# Designing a minibinder against a Clostridium DUF5348 domain-containing protein

Target sequence: MSKNIGTLGYNYDNDRIGILNDMDLWQDDGLHCGETLEVFINDEWKIDRLEMTWDKVWYLVVSGLKGNQLEGIKIRR

Starting binder, 91 residues: SLLERFRGEDPEEAVREVVREYLDEAEEFLERVRREFEEGGLTNHDAARRVIAESESPRVRDVGEFLLHVYRYEGNLSFGDIHEILEEERQ

In silico complex, binder last:
């Protein structure tokens, strides 16, 4: 039942999307493509998946959020 | 396996070496992934998995597994970046 809550952030050291903790430290410094996670949108936790487009744009498959829209999205996994 | 190419090597250089050695297999994999992504509505991850699962060529499967691993875990290379590397090696 217990899942770790964090926020998505772009990691400029490796150019991957990572997960930040509540102290803005990397909980995970680089997620892999295809990883499933829950995102908190409109007061609901929804299952989503992190991917990259052919042209190297990071996005969430279900929500459609992409690029800088990912910054600060609350997630758990 | 081809994944041994990452032993301390830059991910882009490892990809270049594999693509150079298995040019036709890499091209077949990438063209089919692109087709599934652009026409089939699959994500790049799911498209890659489908192409690997449906390929009858062990070598295309091996190259596909390597490139999918790169996409998922190594560096910051998209399949588009890998395709660009392939085009450079073909020239």
């Amino acid at each position: 039942m217990s899942k770790n809550i964090g926020t998505l952030g772009y990691n400029y050291d490796n150019d991957r999307i990572g997960i930040l903790n509540d102290m803005d430290l990397w909980q995970d410094d680089g997620l892999h493509c295809g990883e499933t996670l829950e995102v908190f949108i409109n007061d609901e936790w929804k299952i989503d998946r992190l991917e990259m487009t052919w042209d190297k744009v990071w996005y969430l498959v279900v929500s459609g959020l992409k690029g800088n829209q990912l910054e600060g999205i609350k997630i758990r996994r | 396996s081809l994944l041994e190419r990452f032993r301390g090597e830059d991910p882009e250089e490892a990809v270049r070496e594999v693509v150079r050695e298995y040019l036709d297999e890499a091209e077949e994999f990438l063209e089919r992934v692109r087709r599934e992504f652009e026409e089939g509505g699959l994500t790049n991850h799911d498209a890659a998995r489908r192409v690997i699962a449906e390929s009858e060529s062990p070598r295309v499967r091996d190259v596909g597994e390597f490139l999918l691993h790169v996409y998922r875990y190594e560096g910051n290379l998209s399949f588009g970046d890998i395709h660009e590397i392939l085009e450079e090696e073909r020239q």

The site on the target comprised strand residues, including Asp15, Arg16, Arg49, Glu51, Met52, Thr53 and Lys56, and loops bearing His32, Cys33 and Trp54. The binder met it with helices 3 to 6 and their connecting loops.

All structures and effects on binding described here were computed, not measured in a laboratory. Each round mutated the best binder so far, called the reference.

## 1. Asn76Glu, Leu77Lys and Ser78Phe

In this binder loop, Asn76 hydrogen-bonded to target Asp15 and Lys56, Leu77 grazed target Met52, and Ser78 bonded to the backbone of target Trp54. Predicted affinity fell sharply. The variant could not be placed reliably. Repulsion between Glu76 and target Asp15 may have contributed, as may the loss of the serine hydroxyl.

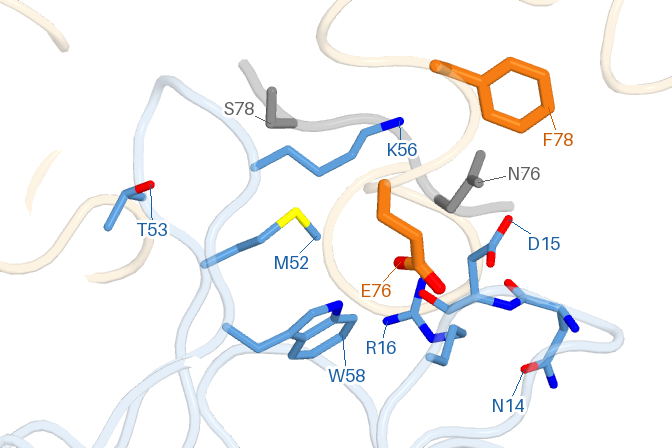
Asn76Glu and Ser78Phe, overlaid on the earlier pose, with old side chains in gray, new ones in orange and target residues, including Asp15, Met52 and Lys56, in blue. Only one of the repeated predictions is pictured each time, with dashes for its possible hydrogen bonds; the text goes by what most predictions agree on, which may be fewer bonds.

## 2. Arg34Gln, Thr43Met and Asn44His

Binder Arg34 lay against target Trp54, while Thr43 hydrogen-bonded to target Glu51 and Asn44 to the backbone of target Met52. The combination was predicted to be strongly deleterious. No dependable complex emerged, perhaps because the larger residues at 43 and 44 fitted poorly against the target strand.

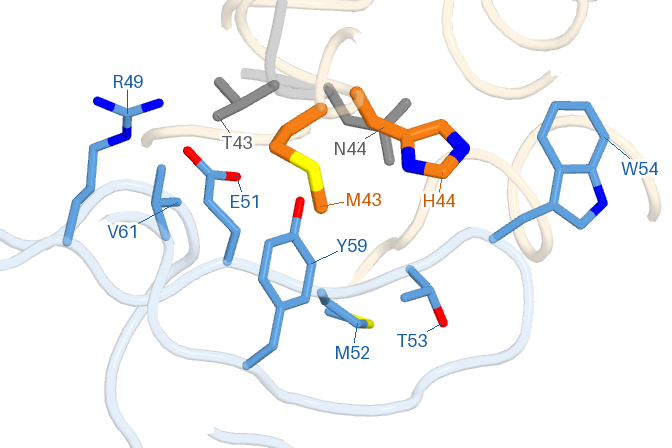
Thr43Met and Asn44His near target Arg49, Glu51 and Met52.

## 3. Phe37Tyr

Phe37, in binder helix 3, rested against target Trp54. Predicted affinity rose, and the variant became the reference. Tyrosine kept the aromatic contact, while binder His83 lost touch with the same tryptophan. These contacts do not explain the gain.

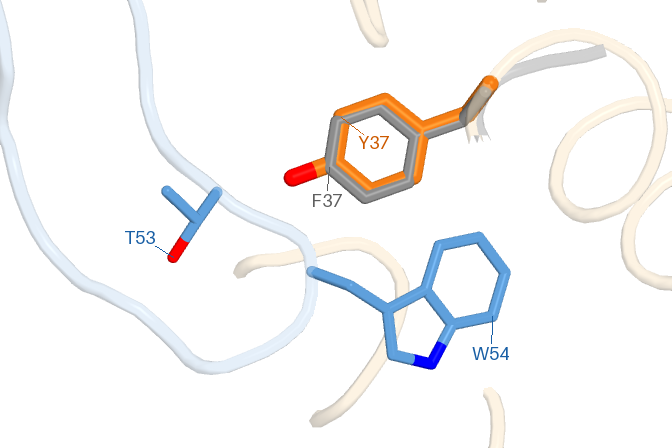
Phe37Tyr beside target Thr53 and Trp54.

## 4. Gly80Gln

Gly80, in binder helix 6, shared a backbone-to-backbone hydrogen bond with target Trp54. Predicted affinity decreased steeply. Glutamine kept that bond and added packing and hydrogen bonding to the tryptophan, but bonds elsewhere to target Arg49, Glu51 and Cys33 disappeared. A side chain here may have shifted the binder away from its other partners.

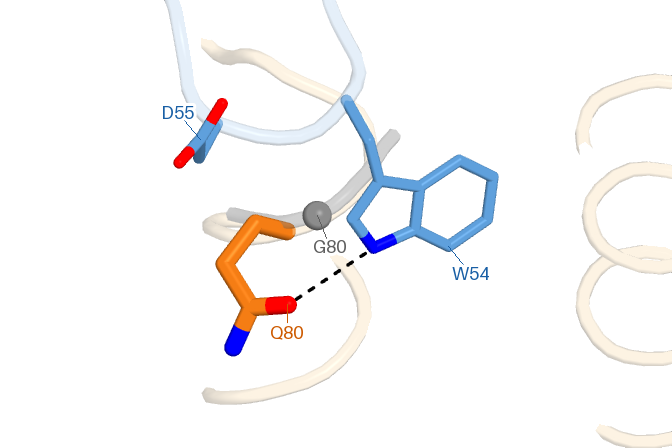
Gly80Gln with target Trp54 and Asp55.

## 5. Leu30Val, Thr43Asp and Asn76Tyr

In the reference, Leu30 touched target Trp54, Thr43 hydrogen-bonded to target Arg49 and Glu51, and Asn76 bonded to target Asp15. A large fall in predicted affinity followed. Val30 still reached the tryptophan, and Tyr76 lay against target Met52 and Trp58 but lost the Asp15 bond. Asp43 formed a salt bridge with target Arg49, yet sat close to the like-charged Glu51. A neutral hydroxyl probably suits this mixed pair better, although that mutation was not tested alone.

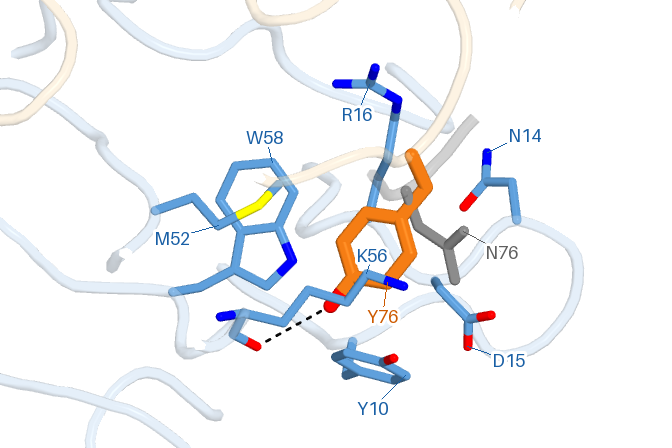
Asn76Tyr among target Asp15, Met52, Lys56 and Trp58.

## 6. Thr43Lys, Asn44Tyr and His45Lys

These consecutive binder residues hydrogen-bonded along the target strand, to Arg49, Glu51 and Met52. Replacing them was predicted to be highly deleterious. The binding mode became uncertain, possibly through added bulk and positive charge near target Arg49.

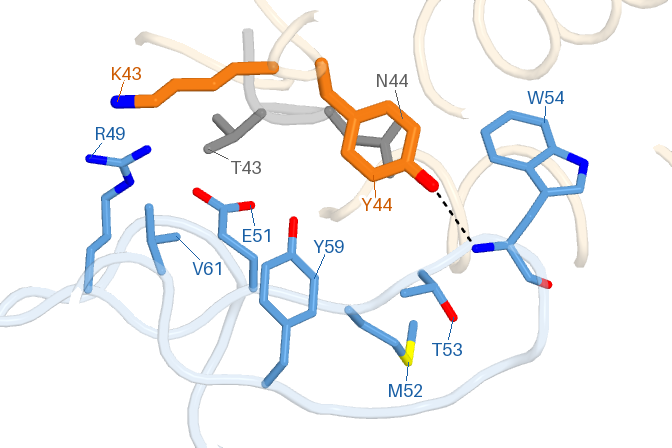
Thr43Lys and Asn44Tyr by target Arg49, Glu51 and Met52.

## 7. Arg34Lys, Arg72Glu and Gly80Ser

Binder Arg34 and Gly80 contacted target Trp54, and Arg72, in helix 5, hydrogen-bonded to target Arg16 and Cys33. Predicted affinity fell far below that of the reference. Lys34 and Ser80 both touched the tryptophan, but Glu72 no longer bonded to target Cys33. Loosening at that loop and crowding at position 80 are both plausible causes.

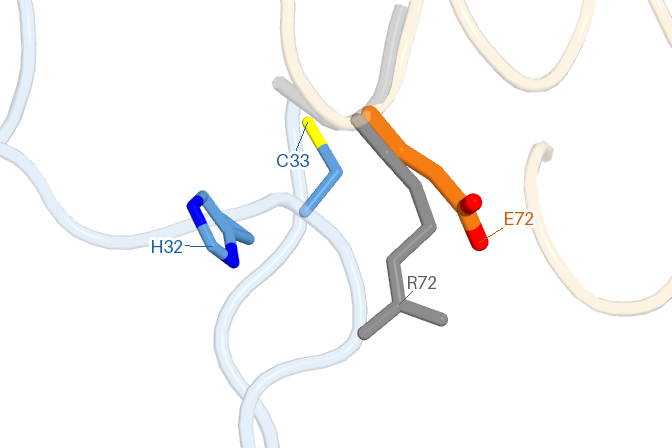
Arg72Glu next to target His32 and Cys33.

## 8. Asn44Ile

Asn44, in binder helix 4, hydrogen-bonded to the backbone of target Met52. Predicted affinity decreased. Isoleucine, whose side chain cannot make that bond, leaned on target Thr53 and Trp54 instead, and binder His45 lost its backbone bond to target Glu51. In this background, the new packing apparently did not repay the lost bonds.

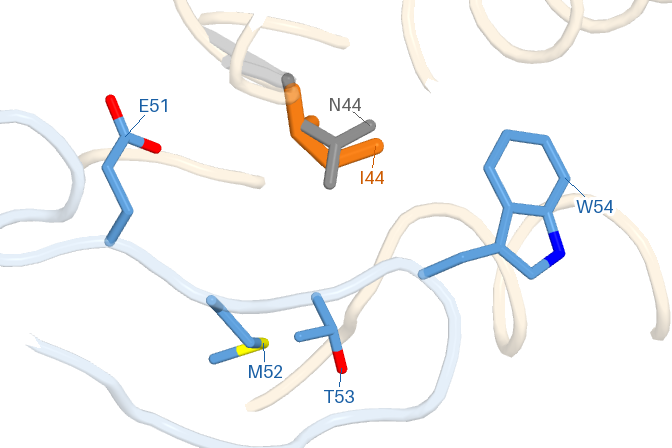
Asn44Ile alongside target Glu51, Met52, Thr53 and Trp54.

## 9. Asp81Asn

Asp81, in binder helix 6, formed a salt bridge with target Lys56. The mutation was predicted to be about neutral and was not kept. Asparagine only brushed target Trp54 and Lys56, suggesting that the bridge contributed little, as is common for ion pairs that compete with water.

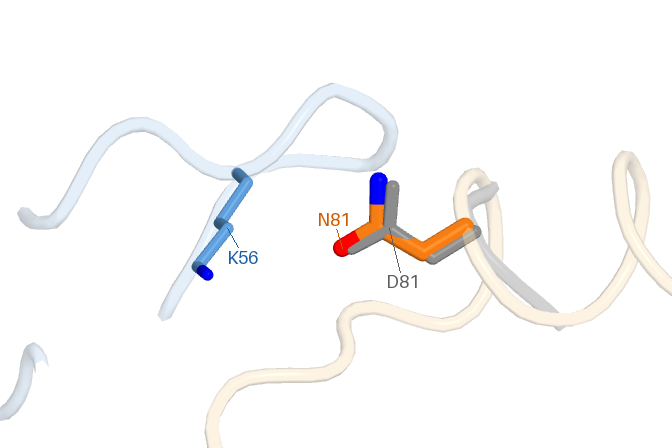
Asp81Asn opposite target Lys56.

## 10. Tyr37Phe, Asn44Ile and Phe79Tyr

Binder Tyr37 and Phe79 lay against target Trp54, and Asn44 bonded to the backbone of target Met52. Predicted affinity increased, and all three mutations passed into the new reference. Phe37, Ile44, Tyr79 and binder His83 now all contacted the tryptophan, with Phe37 also reaching target Thr53.

A better fit around the indole ring may explain the gain. Phe37 and Ile44 had each fared worse in single comparisons, so either Tyr79 helped or the mutations worked together. No variant separated these possibilities.

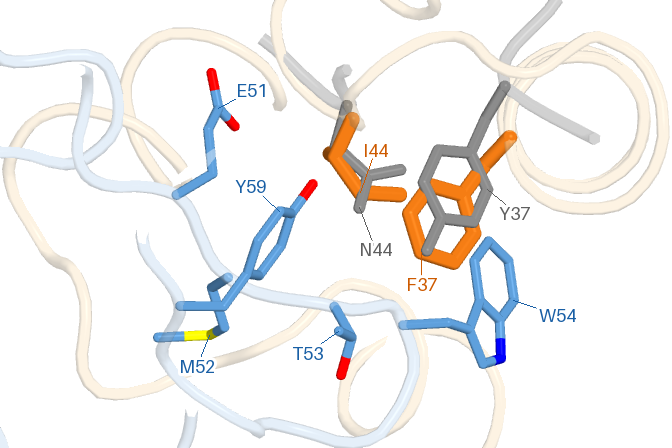
Asn44Ile and Tyr37Phe near target Met52, Thr53 and Trp54.

## 11. Leu30His, Ile44Thr and Asp81Met

Binder Leu30 and Ile44 gave target Trp54 hydrophobic cover, while Asp81 paired with target Lys56. Predicted affinity decreased greatly. The modelled placement was too uncertain to assign contacts, but more polar residues at 30 and 44 would plausibly suit the indole less well.

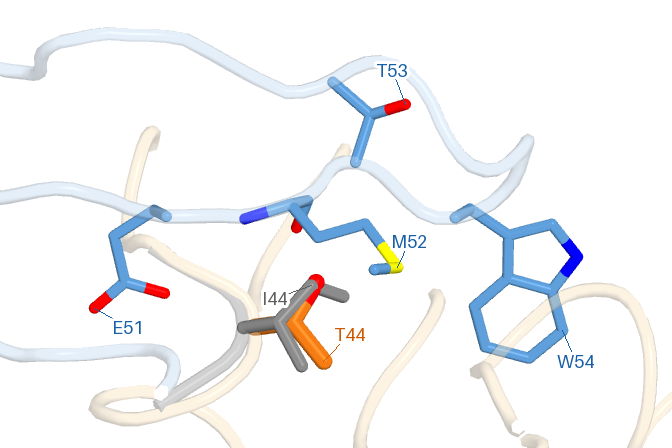
Ile44Thr, overlaid on the earlier pose, with target Met52, Thr53 and Trp54.

## 12. Leu30Ser, Phe37Tyr and Gly80Ser

All three binder positions contacted target Trp54, Gly80 through its backbone. The set was predicted to be severely deleterious, and it gave no trustworthy complex. Since Tyr37 had been favorable in round 3, the serines are the likelier culprits, though the surroundings had since changed.

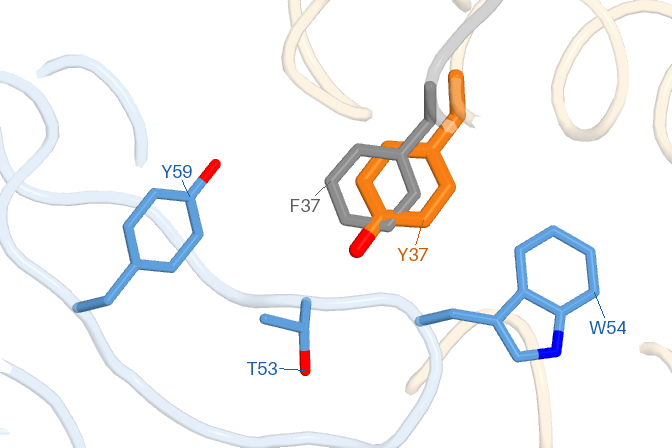
Phe37Tyr with target Thr53, Trp54 and Tyr59.

## 13. Arg34Phe, Gly75Leu and Asp81Glu

Binder Arg34 touched target Trp54, loop residue Gly75 skimmed target Arg16 and its neighbors, and Asp81 paired with target Lys56. Predicted affinity fell substantially. Phe34 and Glu81 preserved their predecessors' interactions, and the Leu75 backbone bonded to target Arg16. However, binder Thr43 and His45 lost their hydrogen bonds to the target strand, suggesting an unfavorable shift in the binder's seating.

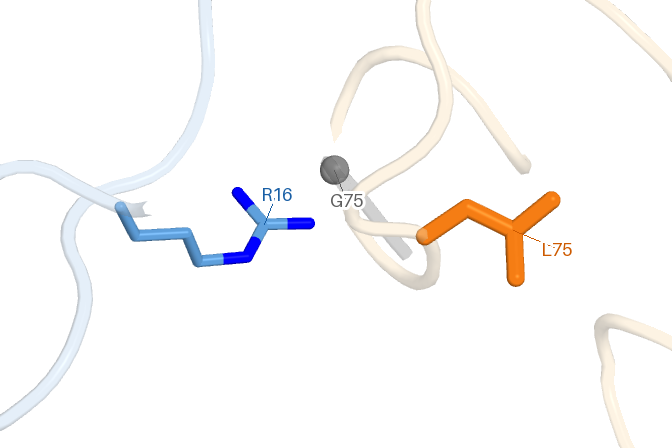
Gly75Leu beside target Arg16.

## 14. Arg72Gly

Binder Arg72 shared a backbone-to-backbone hydrogen bond with target Cys33. Removing its side chain caused a large decrease in predicted affinity. Gly72 bonded to target Arg16 instead, binder Thr43 lost its bond to target Arg49, and binder Asp46 approached the like-charged target Glu51. Glycine may have loosened helix 5, since even a backbone contact can depend on the side chain.

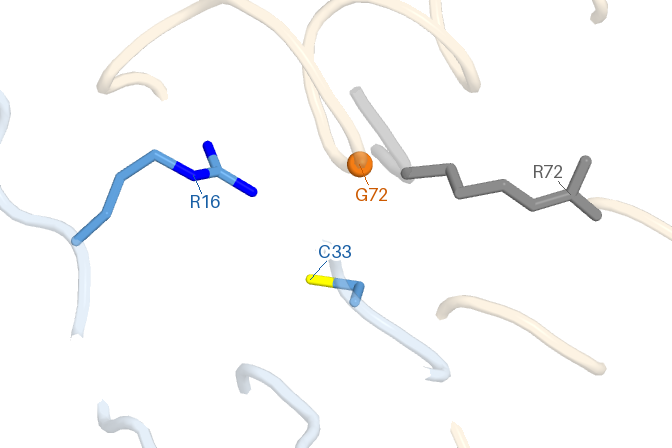
Arg72Gly with target Arg16 and Cys33.

## 15. Arg34Tyr, Tyr71Phe and His83Phe

Binder Arg34 and His83 bordered target Trp54, while Tyr71 hydrogen-bonded to target Glu51 and the Met52 backbone. The changes were predicted to be strongly deleterious. Tyr34 and Phe83 still met the tryptophan. Phe71 stayed against target Cys33 and Met52 but lost the tyrosine's hydrogen bonds, and binder Thr43 lost its own. The missing hydroxyl is a likely, though not isolated, cause.

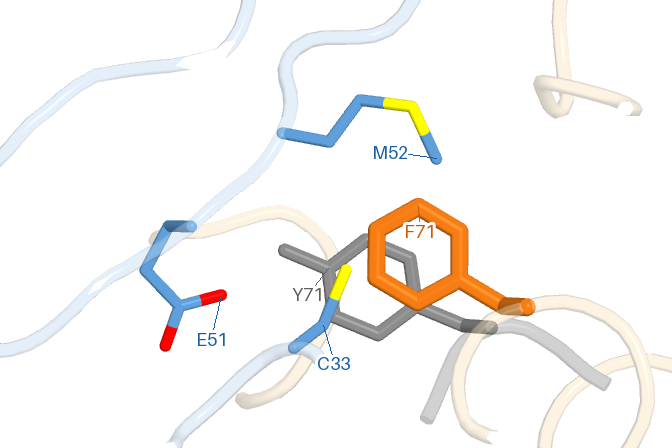
Tyr71Phe near target Cys33, Glu51 and Met52.

## 16. Arg72Ala, Gly80Asn and Asp81Glu

The backbones of binder Arg72 and Gly80 bonded to target Cys33 and Trp54, respectively, and Asp81 paired with target Lys56. Predicted affinity fell by a wide margin. Those interactions survived, and Asn80 added a bond to target Asp55, but binder Phe37 left target Thr53 and Trp54, and binder Asp46 neared target Glu51. As in round 4, a side chain at 80 may have displaced the binder.

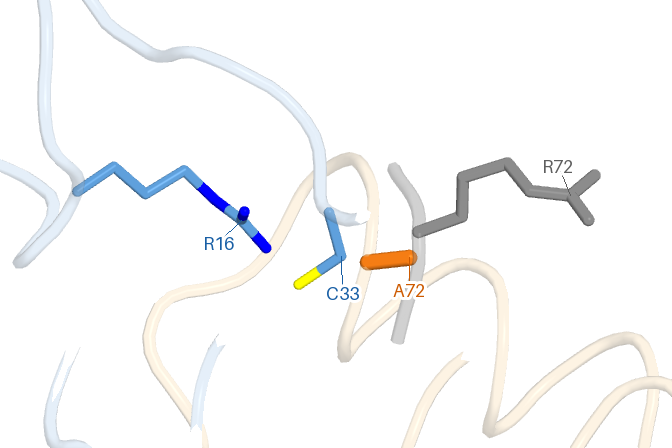
Arg72Ala beside target Arg16 and Cys33.

## What this target wants from a binder

The best design came from round 10. It differed from the start by Asn44Ile and Phe79Tyr, and had higher predicted affinity and a confidently modelled interface.

Final binder: SLLERFRGEDPEEAVREVVREYLDEAEEFLERVRREFEEGGLTIHDAARRVIAESESPRVRDVGEFLLHVYRYEGNLSYGDIHEILEEERQ

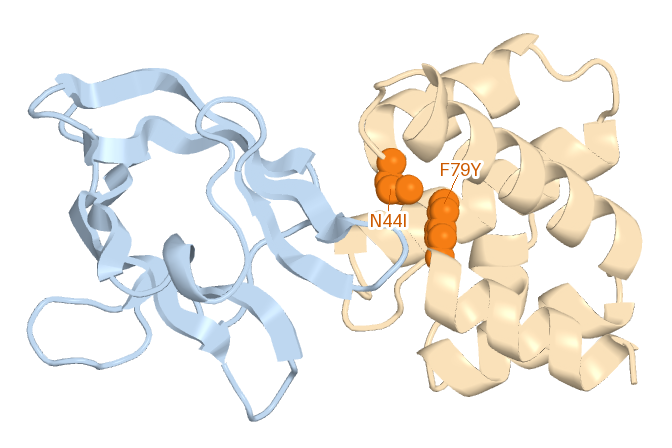
The final complex, with the target in pale blue, the binder in pale orange and side chains that differ from the start as orange spheres.

The predictions favor a largely hydrophobic and aromatic pocket for target Trp54, built from binder Leu30, Arg34, Phe37, Ile44, Tyr79 and His83, with Gly80 bonding to its backbone. Ile44 was favored only in combination with Phe37 and Tyr79.

Beside the pocket, they favor neutral hydroxyls: binder Thr43 for target Arg49 and Glu51, Tyr71 for target Glu51 and Met52, and Ser78 for the target Trp54 backbone. Those preferences rest on combined mutations. Binder Arg72, facing target Cys33, was clearly preferred to glycine, whereas the charge on binder Asp81 appeared dispensable.

The predictions argue against polar replacements for binder Leu30, charge or bulk at 43, and any side chain at 80. Added local contacts generally failed to raise predicted affinity when hydrogen bonds to target Arg49 and Glu51 were lost in exchange.